User: The target is a stress-response A/B barrel domain-containing protein: MTVQHIVMLEFNDGVDEDTRMTSLRAVEGLKDKIDGIERIESGKDFSGRAGEFTHAVIVTMRDREVLSAYGPHPAHKEVQGLLGPVVKTLWVIDFEPS

The starting minibinder is: GLTITPVAKLTTRKIDGVTYNIYFVTLTDDDGNEETVSAAVDADKTLPTFTVDEFEDKEADIDGNKVPVLGVVRKGDLPVILHKLLNF

Folding the sequences together gives this model.
């Protein structure tokens, strides 16, 4: 059963648009580096209903074993290092489609 | 003390006109507890293993904005800016 790994995030104030986009591109690049990721999509909120969060990332994974390997994966750790200086807040929800 | 051990150089990143090298580092306390964090260091410098007495949580200026950081430690005159790894 696939896992949907949903991230809502807010960049630190003053982070310019190029840095925001480069950060999201690095996250999207994980699809090519971690086996079992089926899709990664990201985008800017346009609803006005996300509170302080401005962006979301949706990662579709083959199963829970992929999710368990995702966190400690060296490629994921590299992206964590890139985002640390520029992301103020993020929240994560993981679910299997009902 | 607190020992900072570089594990890997991840990438470079320009923040507020300054280019930094971003490392994974291991923090080891006197009890042997370890935590992996990221460290931003001036790209003109190489980050060695070193020990400090302590560090404090504080904010760093990024492009005129104060942002939370895990702390700043110094190897001589070289500041090393530490961030916790985000859990995502």
């Amino acid at each position: 059963m696939t896992v949907q790994h949903i991230v809502m995030l807010e960049f630190n104030d003053g982070v310019d648009e190029d840095t925001r986009m480069t950060s999201l591109r690095a996250v999207e690049g994980l699809k090519d580096k971690i086996d079992g990721i089926e899709r990664i999509e990201s985008g800017k909120d346009f609803s006005g209903r996300a509170g302080e969060f401005t962006h979301a990332v949706i990662v579709t994974m083959r199963d829970r074993e992929v999710l368990s390997a995702y966190g400690p994966h060296p490629a994921h750790k590299e992206v964590q290092g890139l985002l640390g200086p520029v992301v103020k807040t993020l929240w994560v929800i993981d679910f299997e489609p009902s | 003390g607190l020992t900072i051990t570089p594990v890997a150089k991840l990438t470079t990143r320009k923040i507020d006109g300054v280019t930094y090298n971003i490392y994974f580092v291991t923090l080891t306390d006197d009890d042997g507890n370890e935590e992996t964090v990221s460290a931003a260091v001036d790209a003109d410098k190489t980050l060695p293993t070193f020990t400090v007495d302590e560090f404090e949580d504080k904010e760093a200026d990024i492009d005129g904005n104060k942002v939370p950081v895990l702390g700043v430690v110094r190897k001589g005159d070289l500041p090393v800016i530490l961030h916790k790894l985000l859990n995502f």

All structures and outcomes here are computed predictions, with nothing measured in a lab.

Binder Ile22 rests on target Gly81, and binder His83 on target Gly84 and Pro85. What's the verdict on Ile22Thr with His83Asp?

Advisor: Unfavourable, with weaker predicted binding. No reliable pose emerges. Smaller, more polar side chains may cover this patch poorly, though neither substitution is isolated.

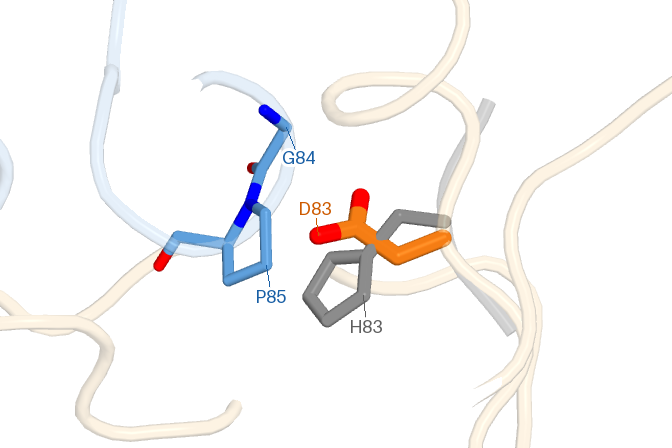
His83Asp laid onto the earlier pose by target Gly84 and Pro85, with the old side chain gray, the new one orange and target residues blue. Throughout, dashed lines are the polar contacts of just the one model drawn; the text goes by what most predictions agree on, which may be fewer bonds.

User: Binder Leu10 grazes target Lys77, Glu78 and Gly81. In which direction does Leu10Phe push binding, together with His83Trp beside target Gly84 and Pro85?

Advisor: Nowhere; the prediction stays about level. Phe10 meets target Glu78 and Leu82, while Trp83 keeps its neighbours and hydrogen-bonds to the target's Gly84 backbone. Lost packing at binder Thr11 and Ile22 may offset this.

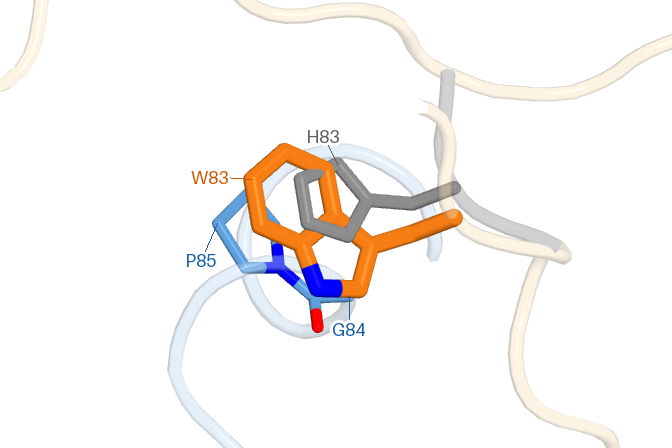
His83Trp beside target Gly84 and Pro85.

User: Binder Phe24 touches target Lys77, and binder Leu86 nestles among target Leu83, Gly84, Val87 and Leu90. Determine whether binding rises after Phe24Trp and Leu86Arg.

Advisor: No, it is predicted to fall, and the binder's placement becomes uncertain. Burying arginine's charge among hydrophobic residues is a plausible cost, although the bulky tryptophan could contribute.

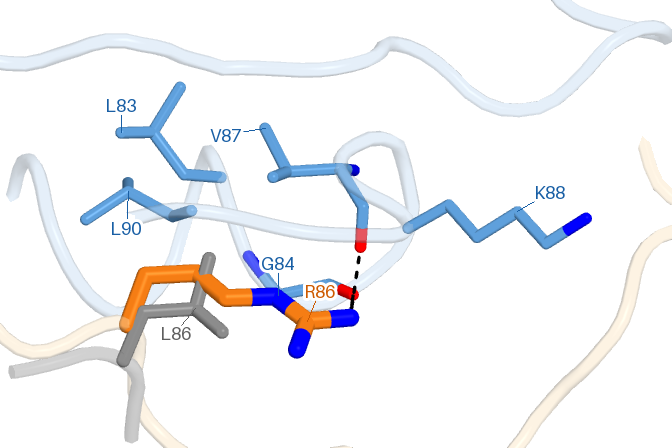
Leu86Arg with target Leu83, Gly84, Val87, Lys88 and Leu90.

User: Binder Leu10 and Ser38 both skim target Gly81. Is Leu10Lys with Ser38Asn an improvement or a regression over the running best?

Advisor: A predicted regression, with no dependable pose. Lysine may suit the target helix less than leucine does, or asparagine may crowd it.

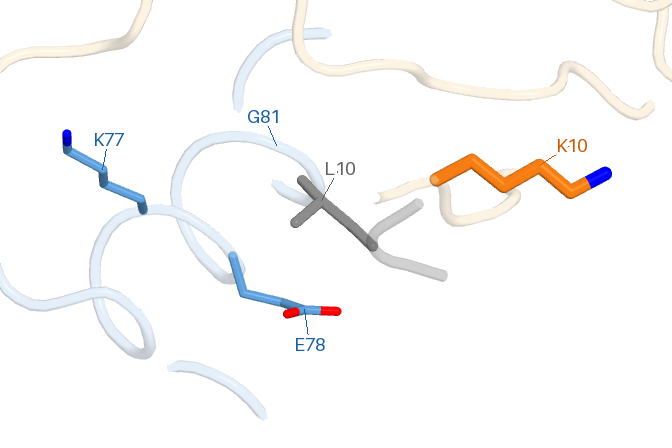
Leu10Lys near target Lys77, Glu78 and Gly81.

User: Should Phe24Tyr, changing the ring against target Lys77, bind worse than the running best?

Advisor: No, it is expected to bind about the same. Tyrosine keeps that contact, and its hydroxyl apparently adds little.

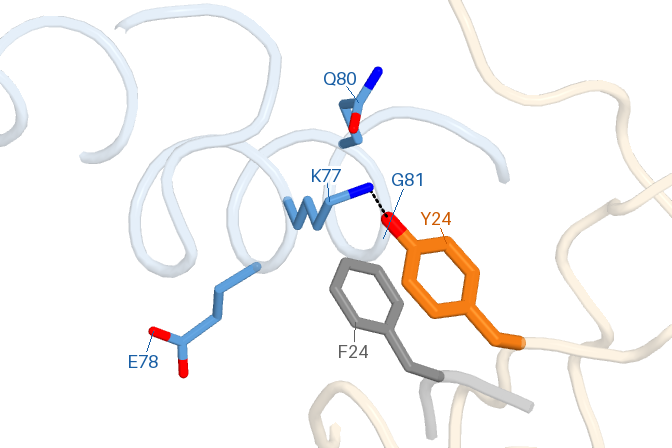
Phe24Tyr with target Lys77, Glu78, Gln80 and Gly81.

User: Binder Asp16 sits in a loop without a steady target partner. What's the verdict on Asp16Asn?

Advisor: Favourable: predicted binding improves, making this mutant the running best. Asn16 hydrogen-bonds to the backbones of target Gly14 and Asp16 and packs against target Val15 and Asp16, while its own backbone bonds to target Thr19. Removing a negative charge near the target's aspartate probably lets the loop settle.

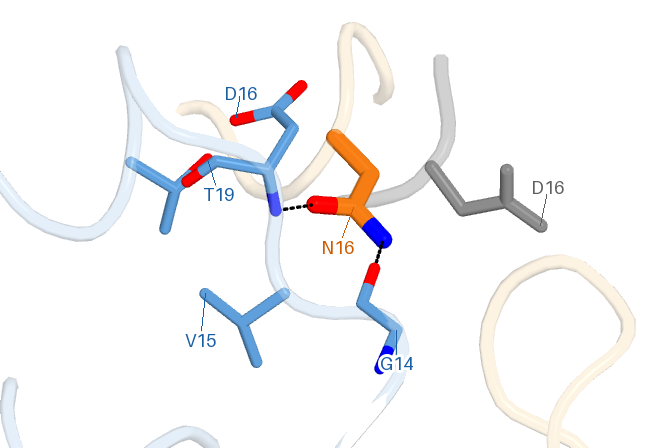
Asp16Asn by target Gly14, Val15, Asp16 and Thr19, with the old binder laid onto the new pose.

User: Binder Gly17 brushes target Asp16, and binder Leu85 brushes target Gln80. In which direction do Gly17Ala and Leu85Gln push binding?

Advisor: Neither way; modelled binding stays put. Ala17 has no lasting contact and Gln85 only grazes target Lys77 and Gln80, so both loop positions seem peripheral here.

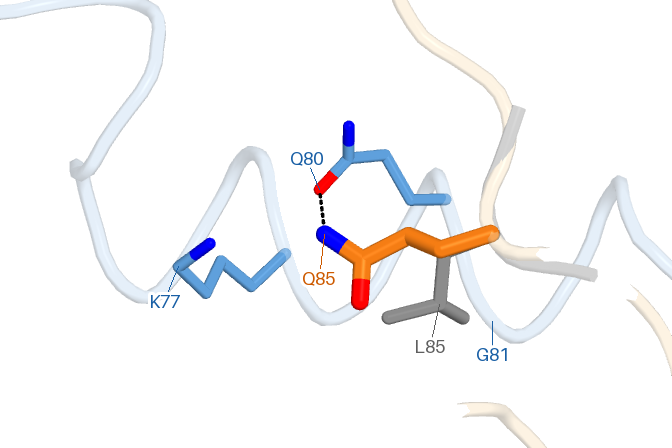
Leu85Gln near target Lys77, Gln80 and Gly81.

User: Binder Phe88 fills a pocket of target Val7, His76, Val79, Gln80, Leu83 and Leu90. Does binding rise after Phe88Trp, with Phe24Thr beside target Lys77?

Advisor: No, the prediction stays flat. Trp88 keeps the pocket and also reaches target Val27 and Leu30, while Thr24 loses contact. A gain and a loss may cancel, or both may matter little.

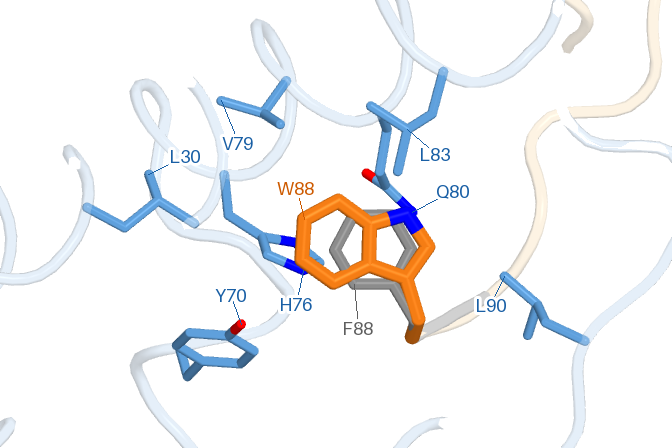
Phe88Trp among target Leu30, Tyr70, His76, Val79, Gln80, Leu83 and Leu90.

User: Binder Ile15 lies against target Thr19, Pro85 and Val86, and binder Asn65 against target Gly14. Is Ile15Tyr with Asn65Val an improvement or a regression?

Advisor: A regression in computed binding. Tyr15 retains only target Pro85, and Val65 scarcely reaches target Asp13. Binder Arg13 and Asn16 also lose hydrogen bonds, suggesting that this edge of the interface shifts.

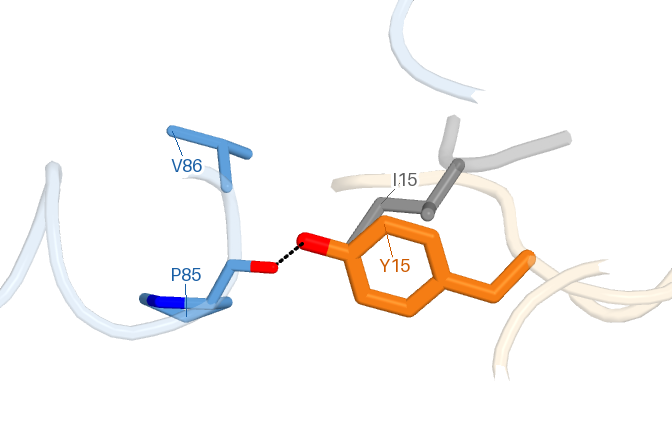
Ile15Tyr by target Pro85 and Val86, with the old binder laid onto the new pose.

User: Binder Leu86 contacts target Val87 and Leu90, beside the pocket holding binder Phe88. Should Leu86Asn with Phe88Asp bind worse than the running best?

Advisor: Yes, far worse by prediction, and the binder cannot be placed with confidence. Polar and charged replacements probably forfeit the benefit of burying this hydrophobic surface.

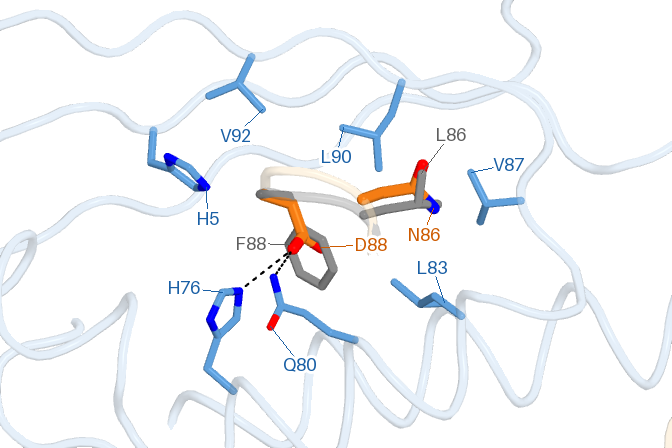
Leu86Asn and Phe88Asp with target His5, His76, Gln80, Leu83, Val87, Leu90 and Val92.

User: Binder Asn65 touches target Gly14, while binder His83 covers target Pro85 and hydrogen-bonds to the target's Gly84 backbone. What's the verdict on Asn65Tyr with His83Asp?

Advisor: Unfavourable, with much weaker predicted binding and no trustworthy pose. Both mutants carrying Asp83 lose ground, perhaps because aspartate cannot donate a hydrogen bond to a backbone carbonyl, but each includes another substitution.

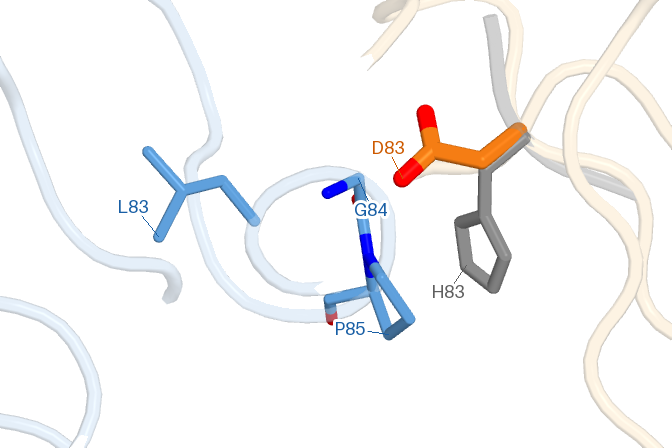
His83Asp laid onto the earlier pose by target Leu83, Gly84 and Pro85.

User: Binder Val67 leans on target Asn12. In which direction does Val67Arg push binding?

Advisor: Nowhere much, as modelled. Arg67 adds a hydrogen bond to target Asn12 and a salt bridge to target Asp13. Binder Asn16 and His83 lose hydrogen bonding, which may balance the gain.

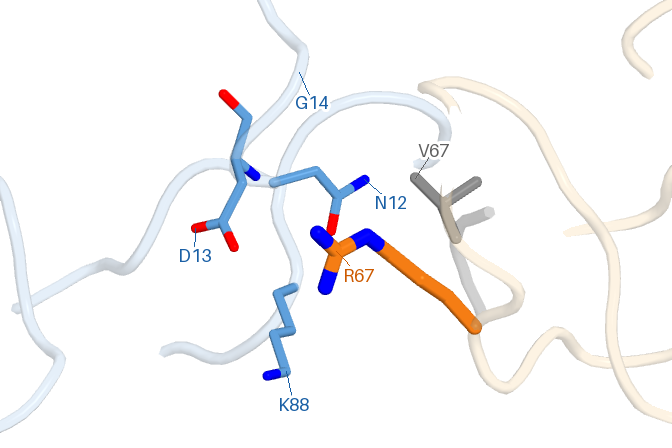
Val67Arg near target Asn12, Asp13, Gly14 and Lys88.

User: Binder Ser38 lightly touches target Gly81 and Gly84. Determine whether binding rises after Ser38Thr.

Advisor: No, predicted binding holds steady. Thr38 just skims target Gly81, so its extra methyl probably buries little surface.

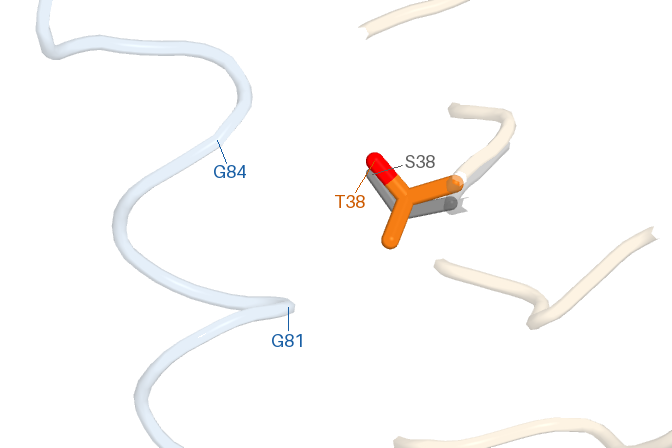
Ser38Thr beside target Gly81 and Gly84.

User: Binder Phe24 meets target Lys77, and binder Val67 meets target Asn12. Is Phe24Leu with Val67Arg an improvement or a regression?

Advisor: A large predicted improvement, and both substitutions join the running best. Leu24 packs against target Lys77 and Glu78, and binder Leu10 gains target Glu78 and Leu82. Arg67 hydrogen-bonds to target Asn12, though near the like charge of target Lys88. Since Val67Arg alone is neutral, Leu24 seems to make the difference, by itself or with Arg67, perhaps by letting the binder's sheet fit the helix more closely.

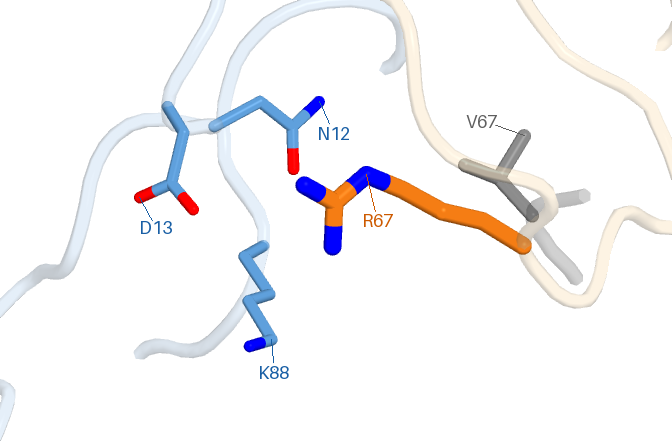
Val67Arg by target Asn12, Asp13 and Lys88, with the old binder laid onto the new pose.

User: Binder Thr11 touches target Leu82. Binder Arg13 rests on target Thr19 and hydrogen-bonds to target Thr22, Ser23 and the Leu82 backbone. Should Thr11Ile with Arg13Tyr bind worse than the running best?

Advisor: No, it is expected to bind better, and both are carried forward. Ile11 covers target Thr22 and Leu82. Tyr13 keeps the backbone bond and packs against target Thr19, Ser23, Leu82 and Val86. The pair's broader nonpolar contact across these helices may outweigh the lost hydrogen bonds.

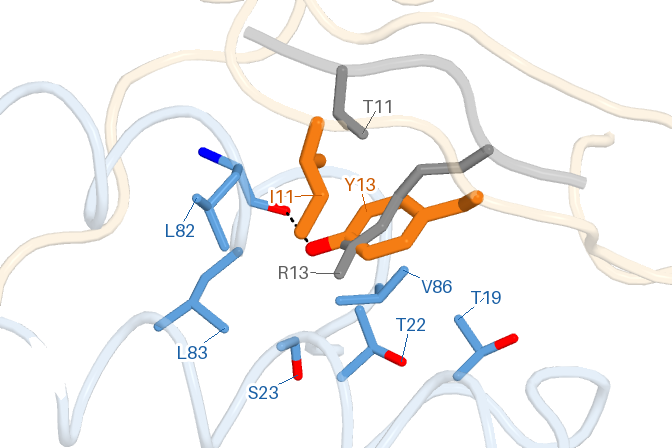
Thr11Ile and Arg13Tyr with target Thr19, Thr22, Ser23, Leu82, Leu83 and Val86.

User: Binder Leu10 now sits on target Glu78, Gly81 and Leu82. Binder Asp63 touches target Asn12 and hydrogen-bonds to the backbones of target Asp13 and Gly14. What's the verdict on Leu10His with Asp63Leu?

Advisor: Strongly unfavourable in the prediction. Neither new residue holds a contact, and binder Arg67 loses target Asn12. Leucine's side chain cannot accept hydrogen bonds and histidine is more polar than leucine, so either substitution could be costly.

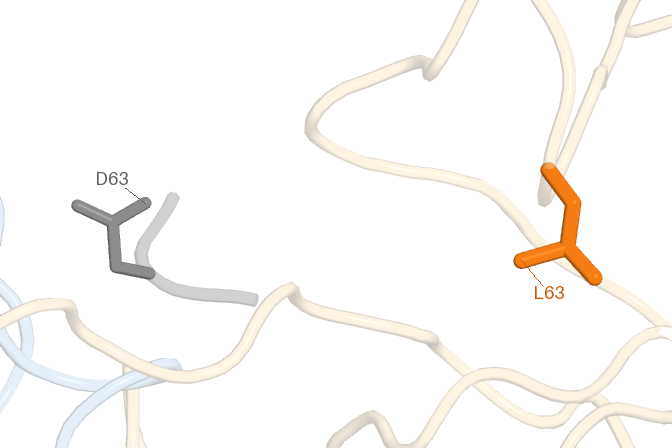
Asp63Leu, with the old binder laid onto the new pose and no target residue close enough to draw.

User: Binder Tyr13 spans target Thr19, Ser23, Leu82 and Val86, while binder Asp63 holds the target's Asn12 to Gly14 loop. In which direction do Tyr13Gln and Asp63Gln push binding?

Advisor: Sharply downward, as computed. Gln13 keeps only target Thr19 and the bond to the Leu82 backbone, Gln63 has no steady partner, and binder Ile11 loses its packing. Losing the ring, the short carboxylate or both probably loosens the fit.

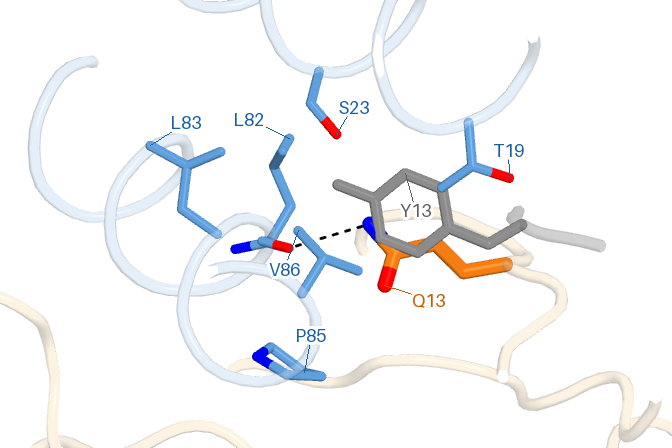
Tyr13Gln with target Thr19, Ser23, Leu82, Leu83, Pro85 and Val86.

User: Which design ranks highest overall?

Advisor: The mutant carrying Thr11Ile, Arg13Tyr, Asp16Asn, Phe24Leu and Val67Arg, which has a confidently modelled interface and is predicted to bind far better than the start.

Its sequence is: GLTITPVAKLITYKINGVTYNIYLVTLTDDDGNEETVSAAVDADKTLPTFTVDEFEDKEADIDGNKRPVLGVVRKGDLPVILHKLLNF

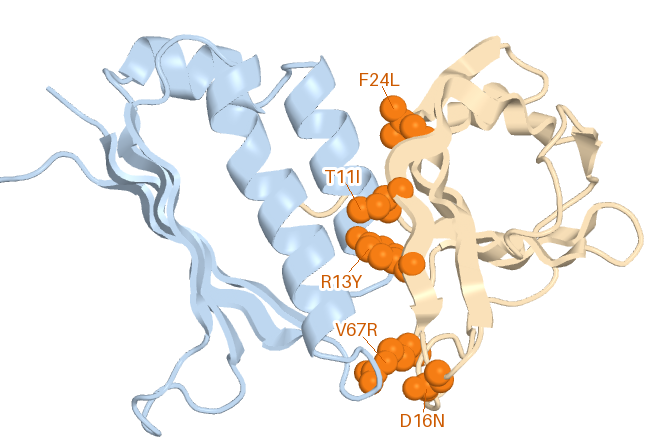
The final complex, with the target pale blue, the binder pale orange and side chains that differ from the start as orange spheres.

User: What does this target want from a binder?

Advisor: The predictions favor hydrophobic anchors at binder positions 86 and 88, leucine and an aromatic ring, against the patch around target Leu83 and Leu90. Around target Leu82, they favor binder Leu10, Ile11 and Tyr13. Binder position 24 tolerates several side chains, with leucine ranking best when paired with Arg67.

The target's Asn12 to Asp16 stretch appears to suit hydrogen-bonding partners, namely binder Asn16, Asp63 and Arg67. Target Gly84 and Pro85 accept histidine or tryptophan at binder position 83.

On the binder, the predictions argue against aspartate at 16 or 83, polar or charged side chains at 10, 86 and 88, and giving up Tyr13 or Asp63. Apart from position 16, those cautions rest on paired substitutions, so each position's share remains uncertain.